# Substitutions in a nanobody against a bacterial JAB domain protein

The target is a bacterial JAB domain-containing protein, and the sequence here may be just one domain of it. Its site is mostly helical, with some adjoining loop, and mixes aromatic, small and charged side chains.

Target sequence: MRETAVVIGSDGQVLYWHAPLKRTMVAIPDTRALWDVLWQHREQLLGVAHTHPGIPAPSQEDLTTFAACEAGLGRRLKWWILTADRARCFAWKGPEKLTYIGTKAHFATWMAELRHRSASLGEQND

Starting nanobody (VHH), the binder: DVQLQASGGGSVQAGGSLRLSCVASQNISDILAIGWYRQVPGSQRERVALIFDYHLNYAGSVEGRFTISRDNAKNSIYLQMNNLKPEDSAVYYCRAFYRGQYWGQGTQVTVSS

Folding the sequences together gives this model.
């Protein structure tokens, strides 16, 4: 599963599909490109979802990115982490406490598409 | 890892000014975000000011009085604090977000009436 991301608007709409160019790139997508999109849409944001090949839990790099983005925007976001068969949503309950908050099912339409875009057996097309 | 060295704290009268400095061991143009937090005893650290790329964010309580800036050539950020109030008294920490989260040692700011 390729690490890919989607930026989600306040009404559950997709604002931006963030796809890294190569699977062998460092595990984090280009954070500065993602930041520019977050800043551009800052008044419409609900959160960001991205995929993991393993478990639906934040890596240390994820924790750094999540915290930095919220600190830069000055506001809280929702952070989804999806694997092939699971999804978890997280939110900060303070500067150092990221907490699991569940998943809302009626926003799930982007989940299937994100998994599809992330799925890779070496045959994924753009 | 990023090492952060903060300085410039001290005592001033209310209405006075101070300038805090923080020197980073890593090139600050490579750091995702960097800025200032403060803590009074018994409370959690709170964000004062932050630079993320070219965007600046301030706590509402300091907006208009404090200015964060950076000097990439010196790998430094600064916090210019004007019109200081007793409630600004705290230990000030610089914080960096770069492949992890790092804190500098604190520098005490004390504002007397």

Numbering runs sequentially along each chain and follows no antibody scheme. Every structure here is computed, and every gain, loss or tie is an estimate, not a measurement. Substitutions are always in the binder. Each mutant is built on, and compared with, the incumbent, meaning the best design so far.

## D30Q+F52Q+R99N

What happens when D30Q+F52Q+R99N changes all three binding loops? The prediction is essentially level, so the starting design stays.

In CDR2, Phe52 lies against the target's Trp35, Ala68 and Cys69. Glutamine keeps only Trp35, adding a backbone hydrogen bond to it. The binder's Gln30 grazes the target's Arg32, and Asn99, like the arginine before it, grazes Thr64. Elsewhere, the binder's Leu32 leaves Ala68 and Gly100 loses its hydrogen bond to Thr64. Gains and losses may cancel.

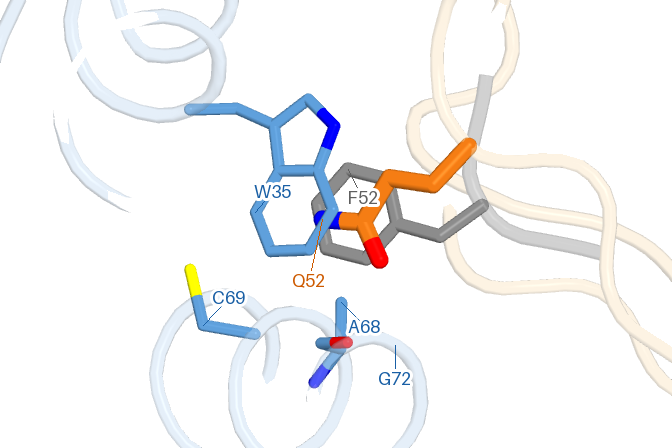
F52Q beside the target's Trp35, Ala68 and Cys69, with the old side chain gray, the new one orange and target residues blue. Dashes in these pictures mark polar contacts in a single prediction; some don't hold up in repeat predictions, and the text doesn't count them.

## R95N

How does R95N, at the base of CDR3, fare? It comes out behind in the prediction and is dropped.

The binder's Arg95 has no steady contact with the target, yet the mutant cannot be placed with confidence. Contacts do not explain this; perhaps the arginine supports the loop's shape.

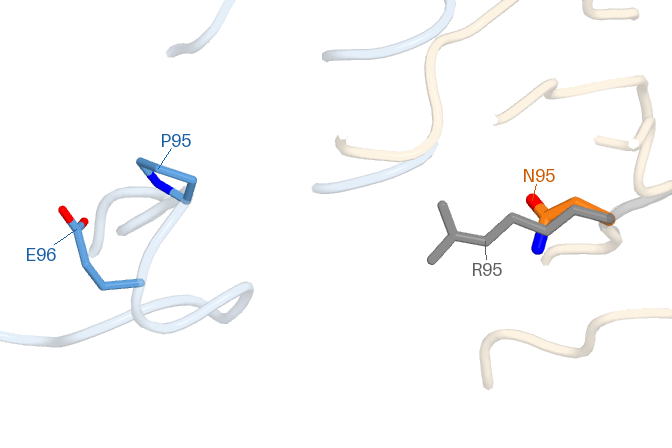
R95N with the target's Pro95 and Glu96.

## D30S+H55K+N57M

What about D30S in CDR1 with H55K+N57M in CDR2? The calculation favors this mutant, which becomes the incumbent.

Asn57 only brushes the target's Gly72, whereas methionine settles against Trp35, Trp39 and Gly72. Lys55 gives up histidine's hydrogen bond to Trp35 but still lies along both tryptophans. Binder position 30 makes no steady contact either way. Long, flexible chains plausibly suit these broad rings, though no single substitution can claim the gain.

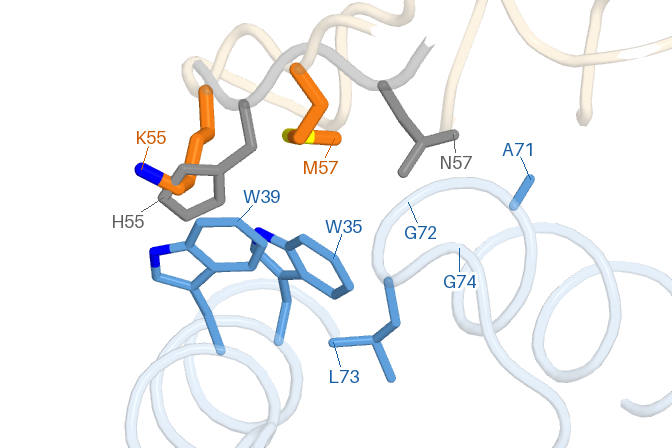
H55K+N57M near the target's Trp35, Trp39 and Gly72.

## D53F

What does D53F do, exchanging a charge for a ring in CDR2? Predicted affinity is higher, and Phe53 is carried forward.

Asp53 forms a salt bridge with the target's Arg32. Phenylalanine gives that up but covers Ile28, Thr31 and Arg32. An exposed salt bridge competes with water, so burying more surface is probably worth more here. With only one substitution, the credit is clear.

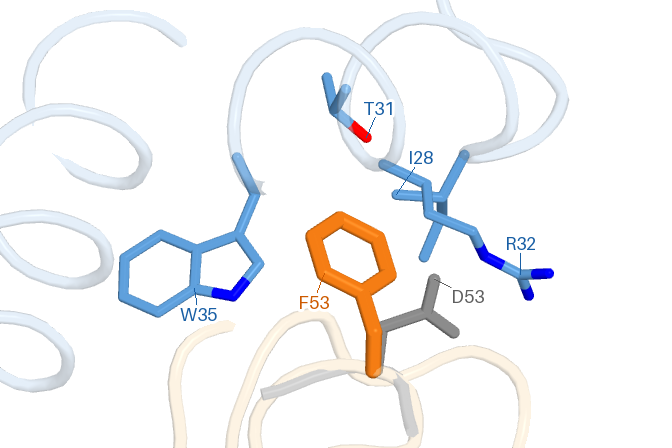
D53F with the target's Ile28, Thr31 and Arg32.

## F52Y+F53Y+Y54F

Do the hydroxyl groups rearranged by F52Y+F53Y+Y54F matter? Together the changes are expected to hurt, and the incumbent stands.

Tyr52 keeps phenylalanine's partners, but Tyr53 retains only the target's Thr31, losing Ile28 and Arg32. Phe54 still rests on Arg32, without the hydrogen bond that tyrosine makes. Either loss could account for the result.

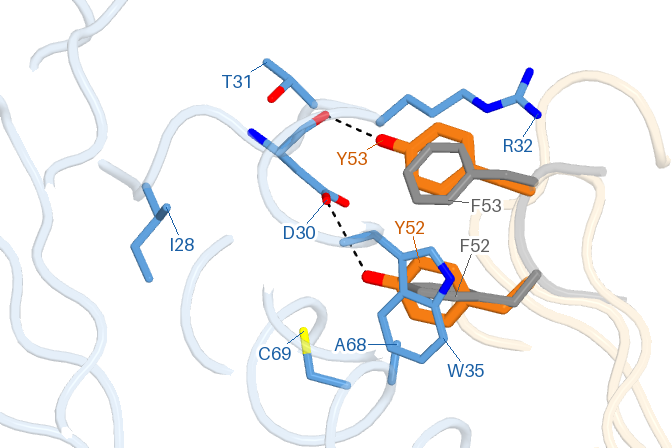
F52Y+F53Y among the target's Ile28, Thr31, Arg32, Trp35 and Ala68.

## F53D+L56I+M57N

Where does F53D+L56I+M57N, which restores two starting residues, land? It falls behind in the prediction and is set aside.

Asp53 regains the salt bridge to the target's Arg32, but loses Ile28 and Thr31 and sits near the like charge of Asp36. Asn57 trades both tryptophans for a hydrogen bond to the backbone of Gly72. Position 56 stays out of steady contact. The result agrees with D53F alone, again suggesting that coverage outweighs these polar bonds.

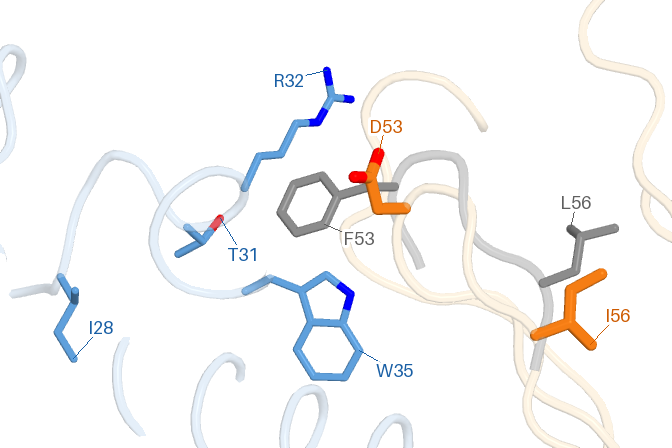
F53D+L56I with the target's Ile28, Thr31, Arg32 and Trp35.

## L32V

How much difference does one carbon make in CDR1, with L32V? Enough that predicted affinity is lower, so leucine stays.

The binder's Leu32 reaches the target's Thr64, Thr65 and Ala68, while valine only skims Ala68. The shorter side chain apparently cannot span the gap to this helix.

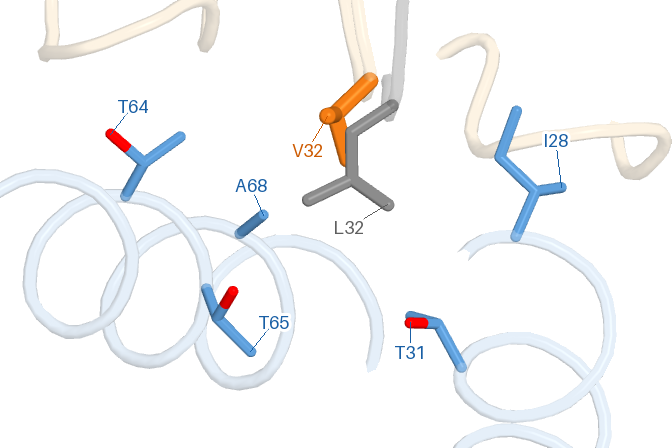
L32V facing the target's Thr64, Thr65 and Ala68.

## A33Y+L50E+G100N

What follows from A33Y+L50E+G100N, one substitution in each loop? The calculation strongly disfavors it, and nothing is kept.

In the incumbent, Ala33 grazes the target's Ala68, Leu50 leans on Ala71, and Gly100 makes a backbone hydrogen bond to Thr64. The mutant has no reliable pose. Tyrosine might crowd the helix, glutamate might bury a charge, or losing glycine might strain CDR3; these possibilities cannot be separated.

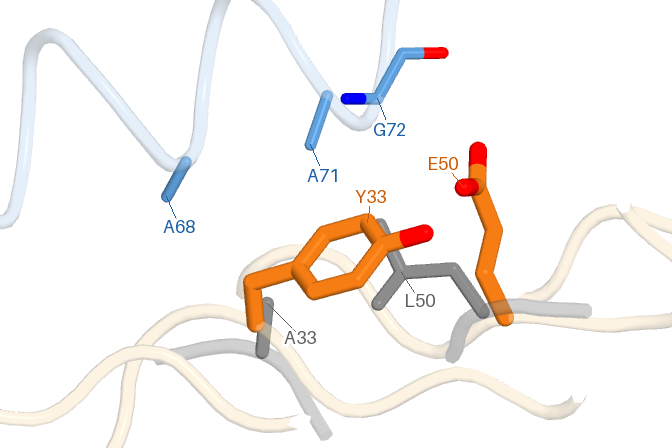
A33Y+L50E near the target's Ala68, Ala71 and Gly72.

## F52N+Y98W+R99P

And F52N in CDR2, paired with Y98W+R99P in CDR3? This mutant trails the incumbent in the prediction and is discarded.

Asn52 holds the target's Trp35 but lets go of Ala68 and Cys69. Trp98 gains a backbone hydrogen bond to Thr64, which tyrosine only brushes, while Pro99 loses arginine's backbone bond to Gln60. The binder's Phe53 also leaves Ile28, and Gln101 leaves Ala67. The new bond seems too little compensation.

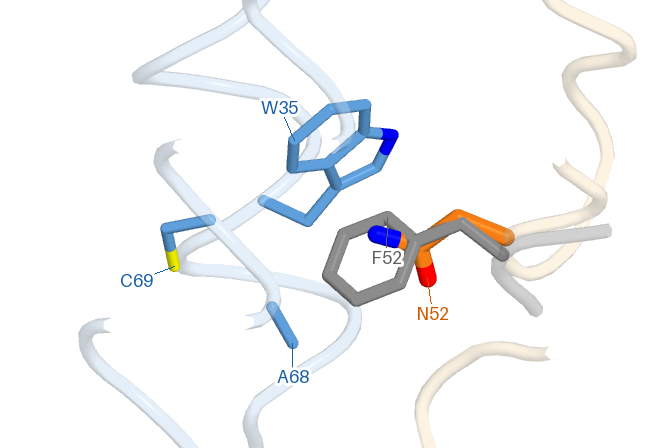
F52N beside the target's Trp35, Ala68 and Cys69.

## F52R+L56E

How do two new CDR2 charges, F52R+L56E, compare? They come out ahead in the prediction, and both join the incumbent.

Arg52 keeps phenylalanine's contacts with the target's Trp35, Ala68 and Cys69, adding a salt bridge to the target's Asp30 and a backbone hydrogen bond to Trp35. Arginine's long stem can lie against a surface while its tip pairs with an acid. The gain comes although the binder's Leu32 loses Ala68, Phe53 loses Ile28 and Lys55 loses Trp35. Glu56, like leucine, has no steady contact, so Arg52 is the likelier cause, though it is not tested alone.

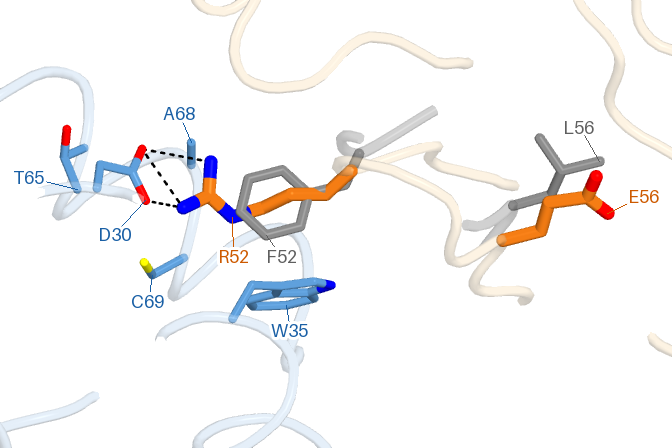
F52R+L56E with the target's Asp30, Trp35, Ala68 and Cys69.

## I31F+L32E+Y54T

What comes of I31F+L32E in CDR1 with Y54T in CDR2? The combination is expected to help, and all three are carried forward.

The binder's Leu32 at this stage touches the target's Thr64. Glutamate lies against both Thr64 and Thr65 and hydrogen-bonds to Thr65, despite approaching the target's negatively charged Asp30. It may suit these threonines by offering both reach and a polar tip. Thr54 only grazes Arg32, where tyrosine rests firmly, and position 31 has no steady contact before or after. Each substitution's share is unknown.

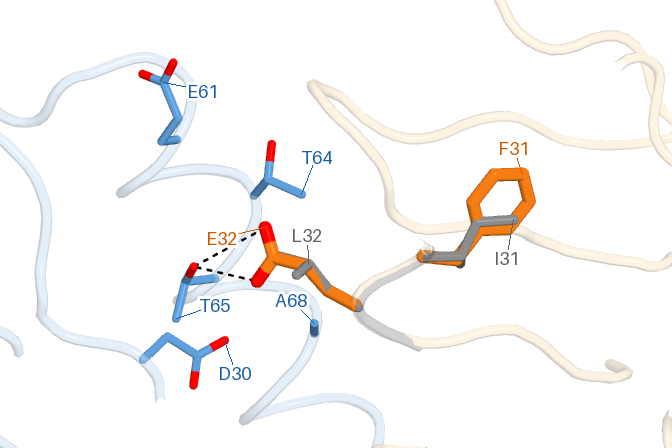
I31F+L32E near the target's Asp30, Thr64 and Thr65.

## E32L+F53S+K55R

How does the calculation judge E32L+F53S+K55R? It puts the mutant far behind, leaving the incumbent unchanged.

Leucine at binder position 32 touches the target's Thr64 and Ala68 but loses the Thr65 hydrogen bond. Phe53 now covers the target's Asp30, Thr31, Arg32 and Trp35, whereas serine merely skims Arg32. Arg55 keeps Trp39 without Trp35, and Arg52 loses its backbone bond to Trp35. Stripping so much from around that tryptophan probably contributes.

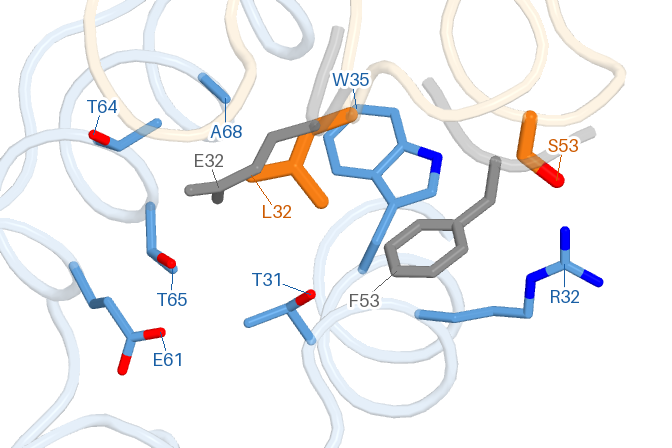
E32L+F53S with the target's Thr31, Arg32, Trp35, Thr64 and Thr65.

## K55P+M57F+G100Y

What if K55P+M57F+G100Y puts rings in CDR2 and CDR3? Predicted affinity is lower, and the mutant is passed over.

Pro55 retains only the target's Trp39, and Phe57 leaves both tryptophans and Gly72 for Gly74. Tyr100 meets Gln60 but lacks glycine's backbone bond to Thr64. Other contacts shuffle: the framework's Arg47 swaps a hydrogen bond to Gly72 for contact with Ala71, and Thr54 gains a backbone bond to Trp35. Stiffer residues seem to follow the tryptophan surface less well.

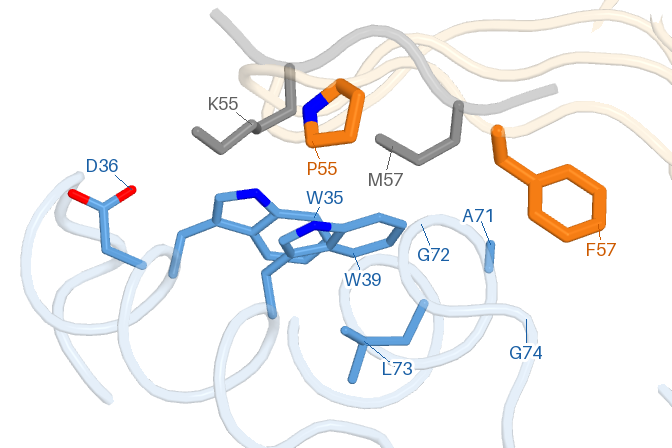
K55P+M57F near the target's Trp35, Trp39, Gly72 and Gly74.

## R52H+F97M+R99K

Where does R52H in CDR2, with F97M+R99K in CDR3, finish? It is heavily disfavored by the calculation and is not adopted.

His52 sits against the target's Trp35, Ala68 and Cys69 but loses the Asp30 salt bridge and the Trp35 backbone bond. Met97 keeps phenylalanine's partners, Ala67, Ala68 and Ala71, and Lys99 remains peripheral. The binder's Glu32 shifts from Thr64 to Ala68, and Phe53 leaves the target's Asp30. Losing arginine is the most visible suspect, though methionine may also cover the alanines less fully.

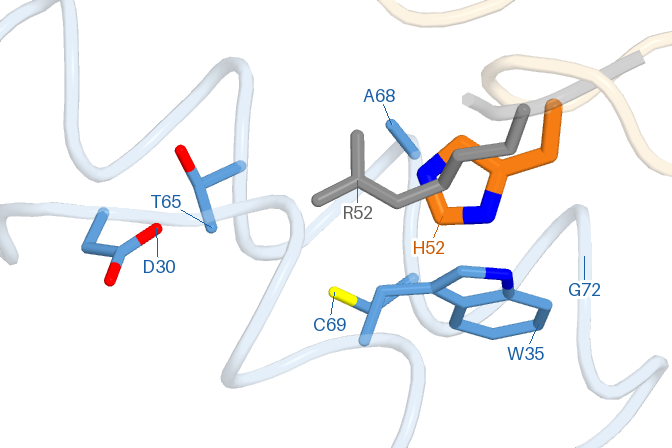
R52H with the target's Asp30, Trp35, Ala68 and Cys69.

## E32H+M57D+R99I

What does E32H+M57D+R99I do across the three loops? Predicted affinity is much lower, so the incumbent remains.

No dependable pose emerges, leaving only the old contacts to reason from. The substitutions remove the glutamate bonded to the target's Thr65 and put a short acid where methionine meets the tryptophans. Either could be costly, while Arg99 has only a glancing contact with Thr64 to lose.

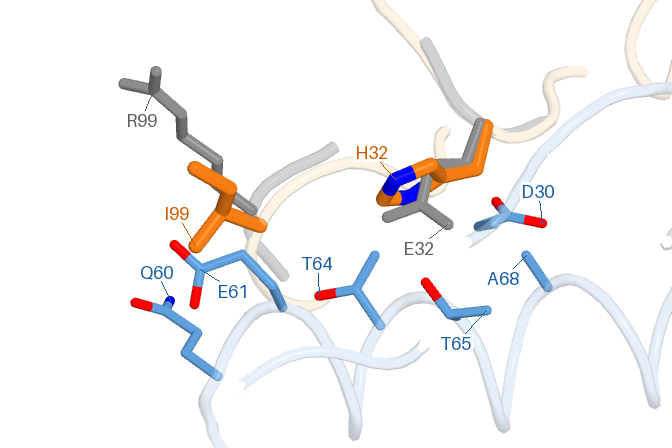
E32H+R99I laid onto the incumbent's pose, near the target's Asp30, Gln60, Thr64 and Thr65.

## R52T+T54W+F97Y

How does R52T+T54W+F97Y, which redistributes bulk in CDR2 and CDR3, turn out? It is expected to hurt greatly and is dropped.

Trp54 gains contact with the target's Arg32, Trp35 and Asp36, hydrogen-bonding to the last. However, Thr52 touches only Trp35 and Gly72, with no salt bridge, and Tyr97 loses Ala71. The binder's Glu32 also leaves Thr64, and Phe53 leaves the target's Asp30. New contacts at position 54 apparently cannot repay these losses.

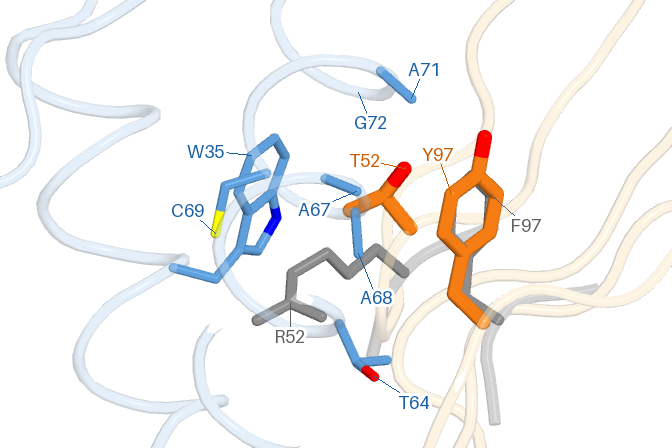
R52T+F97Y with the target's Trp35, Ala67, Ala68, Ala71 and Gly72.

## R52F+T54Y

What happens when R52F+T54Y returns two CDR2 positions to their starting residues? The mutant comes out far behind in the prediction and is not kept.

Phe52 recovers its original contacts and Tyr54 rests on the target's Arg32 again. Gone are arginine's salt bridge to the target's Asp30 and its backbone bond to Trp35, while the binder's Glu32 and Phe53 both move away from that aspartate. Arg52 may help Glu32 tolerate the neighboring acid. Every replacement of Arg52 accompanies a large predicted loss, though always alongside other substitutions.

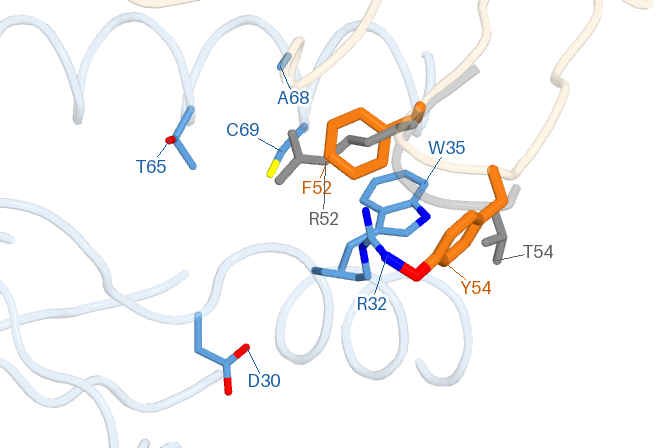
R52F+T54Y near the target's Asp30, Arg32, Trp35 and Ala68.

## The final design and what the target wants

The best design is the I31F+L32E+Y54T mutant, which also carries D30S, F52R, D53F, H55K, L56E and N57M. It is predicted to be far ahead of the start, with a confidently modelled interface.

Final sequence: DVQLQASGGGSVQAGGSLRLSCVASQNISSFEAIGWYRQVPGSQRERVALIRFTKEMYAGSVEGRFTISRDNAKNSIYLQMNNLKPEDSAVYYCRAFYRGQYWGQGTQVTVSS

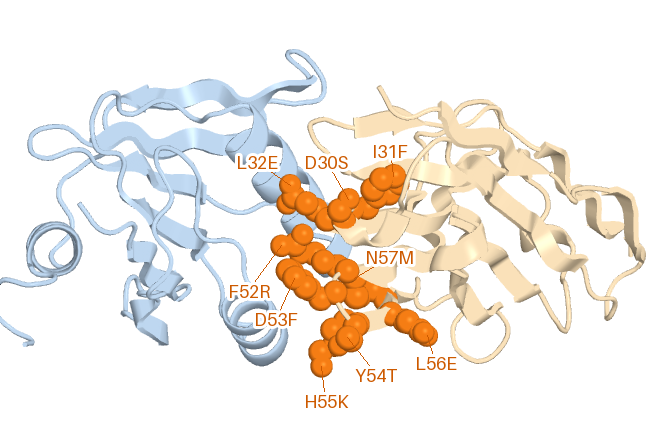
The whole final complex, with the target pale blue, the binder pale orange and side chains that differ from the start as orange spheres.

The predictions favor a CDR2 wrapped around the target's Trp35: arginine at 52 reaching the target's Asp30, phenylalanine at 53 covering Thr31 and Arg32, and long, flexible lysine and methionine at 55 and 57 lying along Trp35 and Trp39. Of these, only Phe53 is established by a lone substitution.

Along the target's helix from Thr64 to Gly72, they favor reach at binder position 32, with glutamate bonding to Thr65. The alanines are met by nonpolar Leu50 and Phe97 and by Gln101, while Gly100 bonds to Thr64 and the framework's Arg47 to the backbone of Ala71 and Gly72.

The calculations argue against shortening position 32 to valine or replacing Arg95 with asparagine. From combined substitutions, they also caution against removing Arg52, placing small polar residues at 53 or 57, and stiffening 55 and 57. An added hydrogen bond or salt bridge looks most useful when the surrounding close fit survives.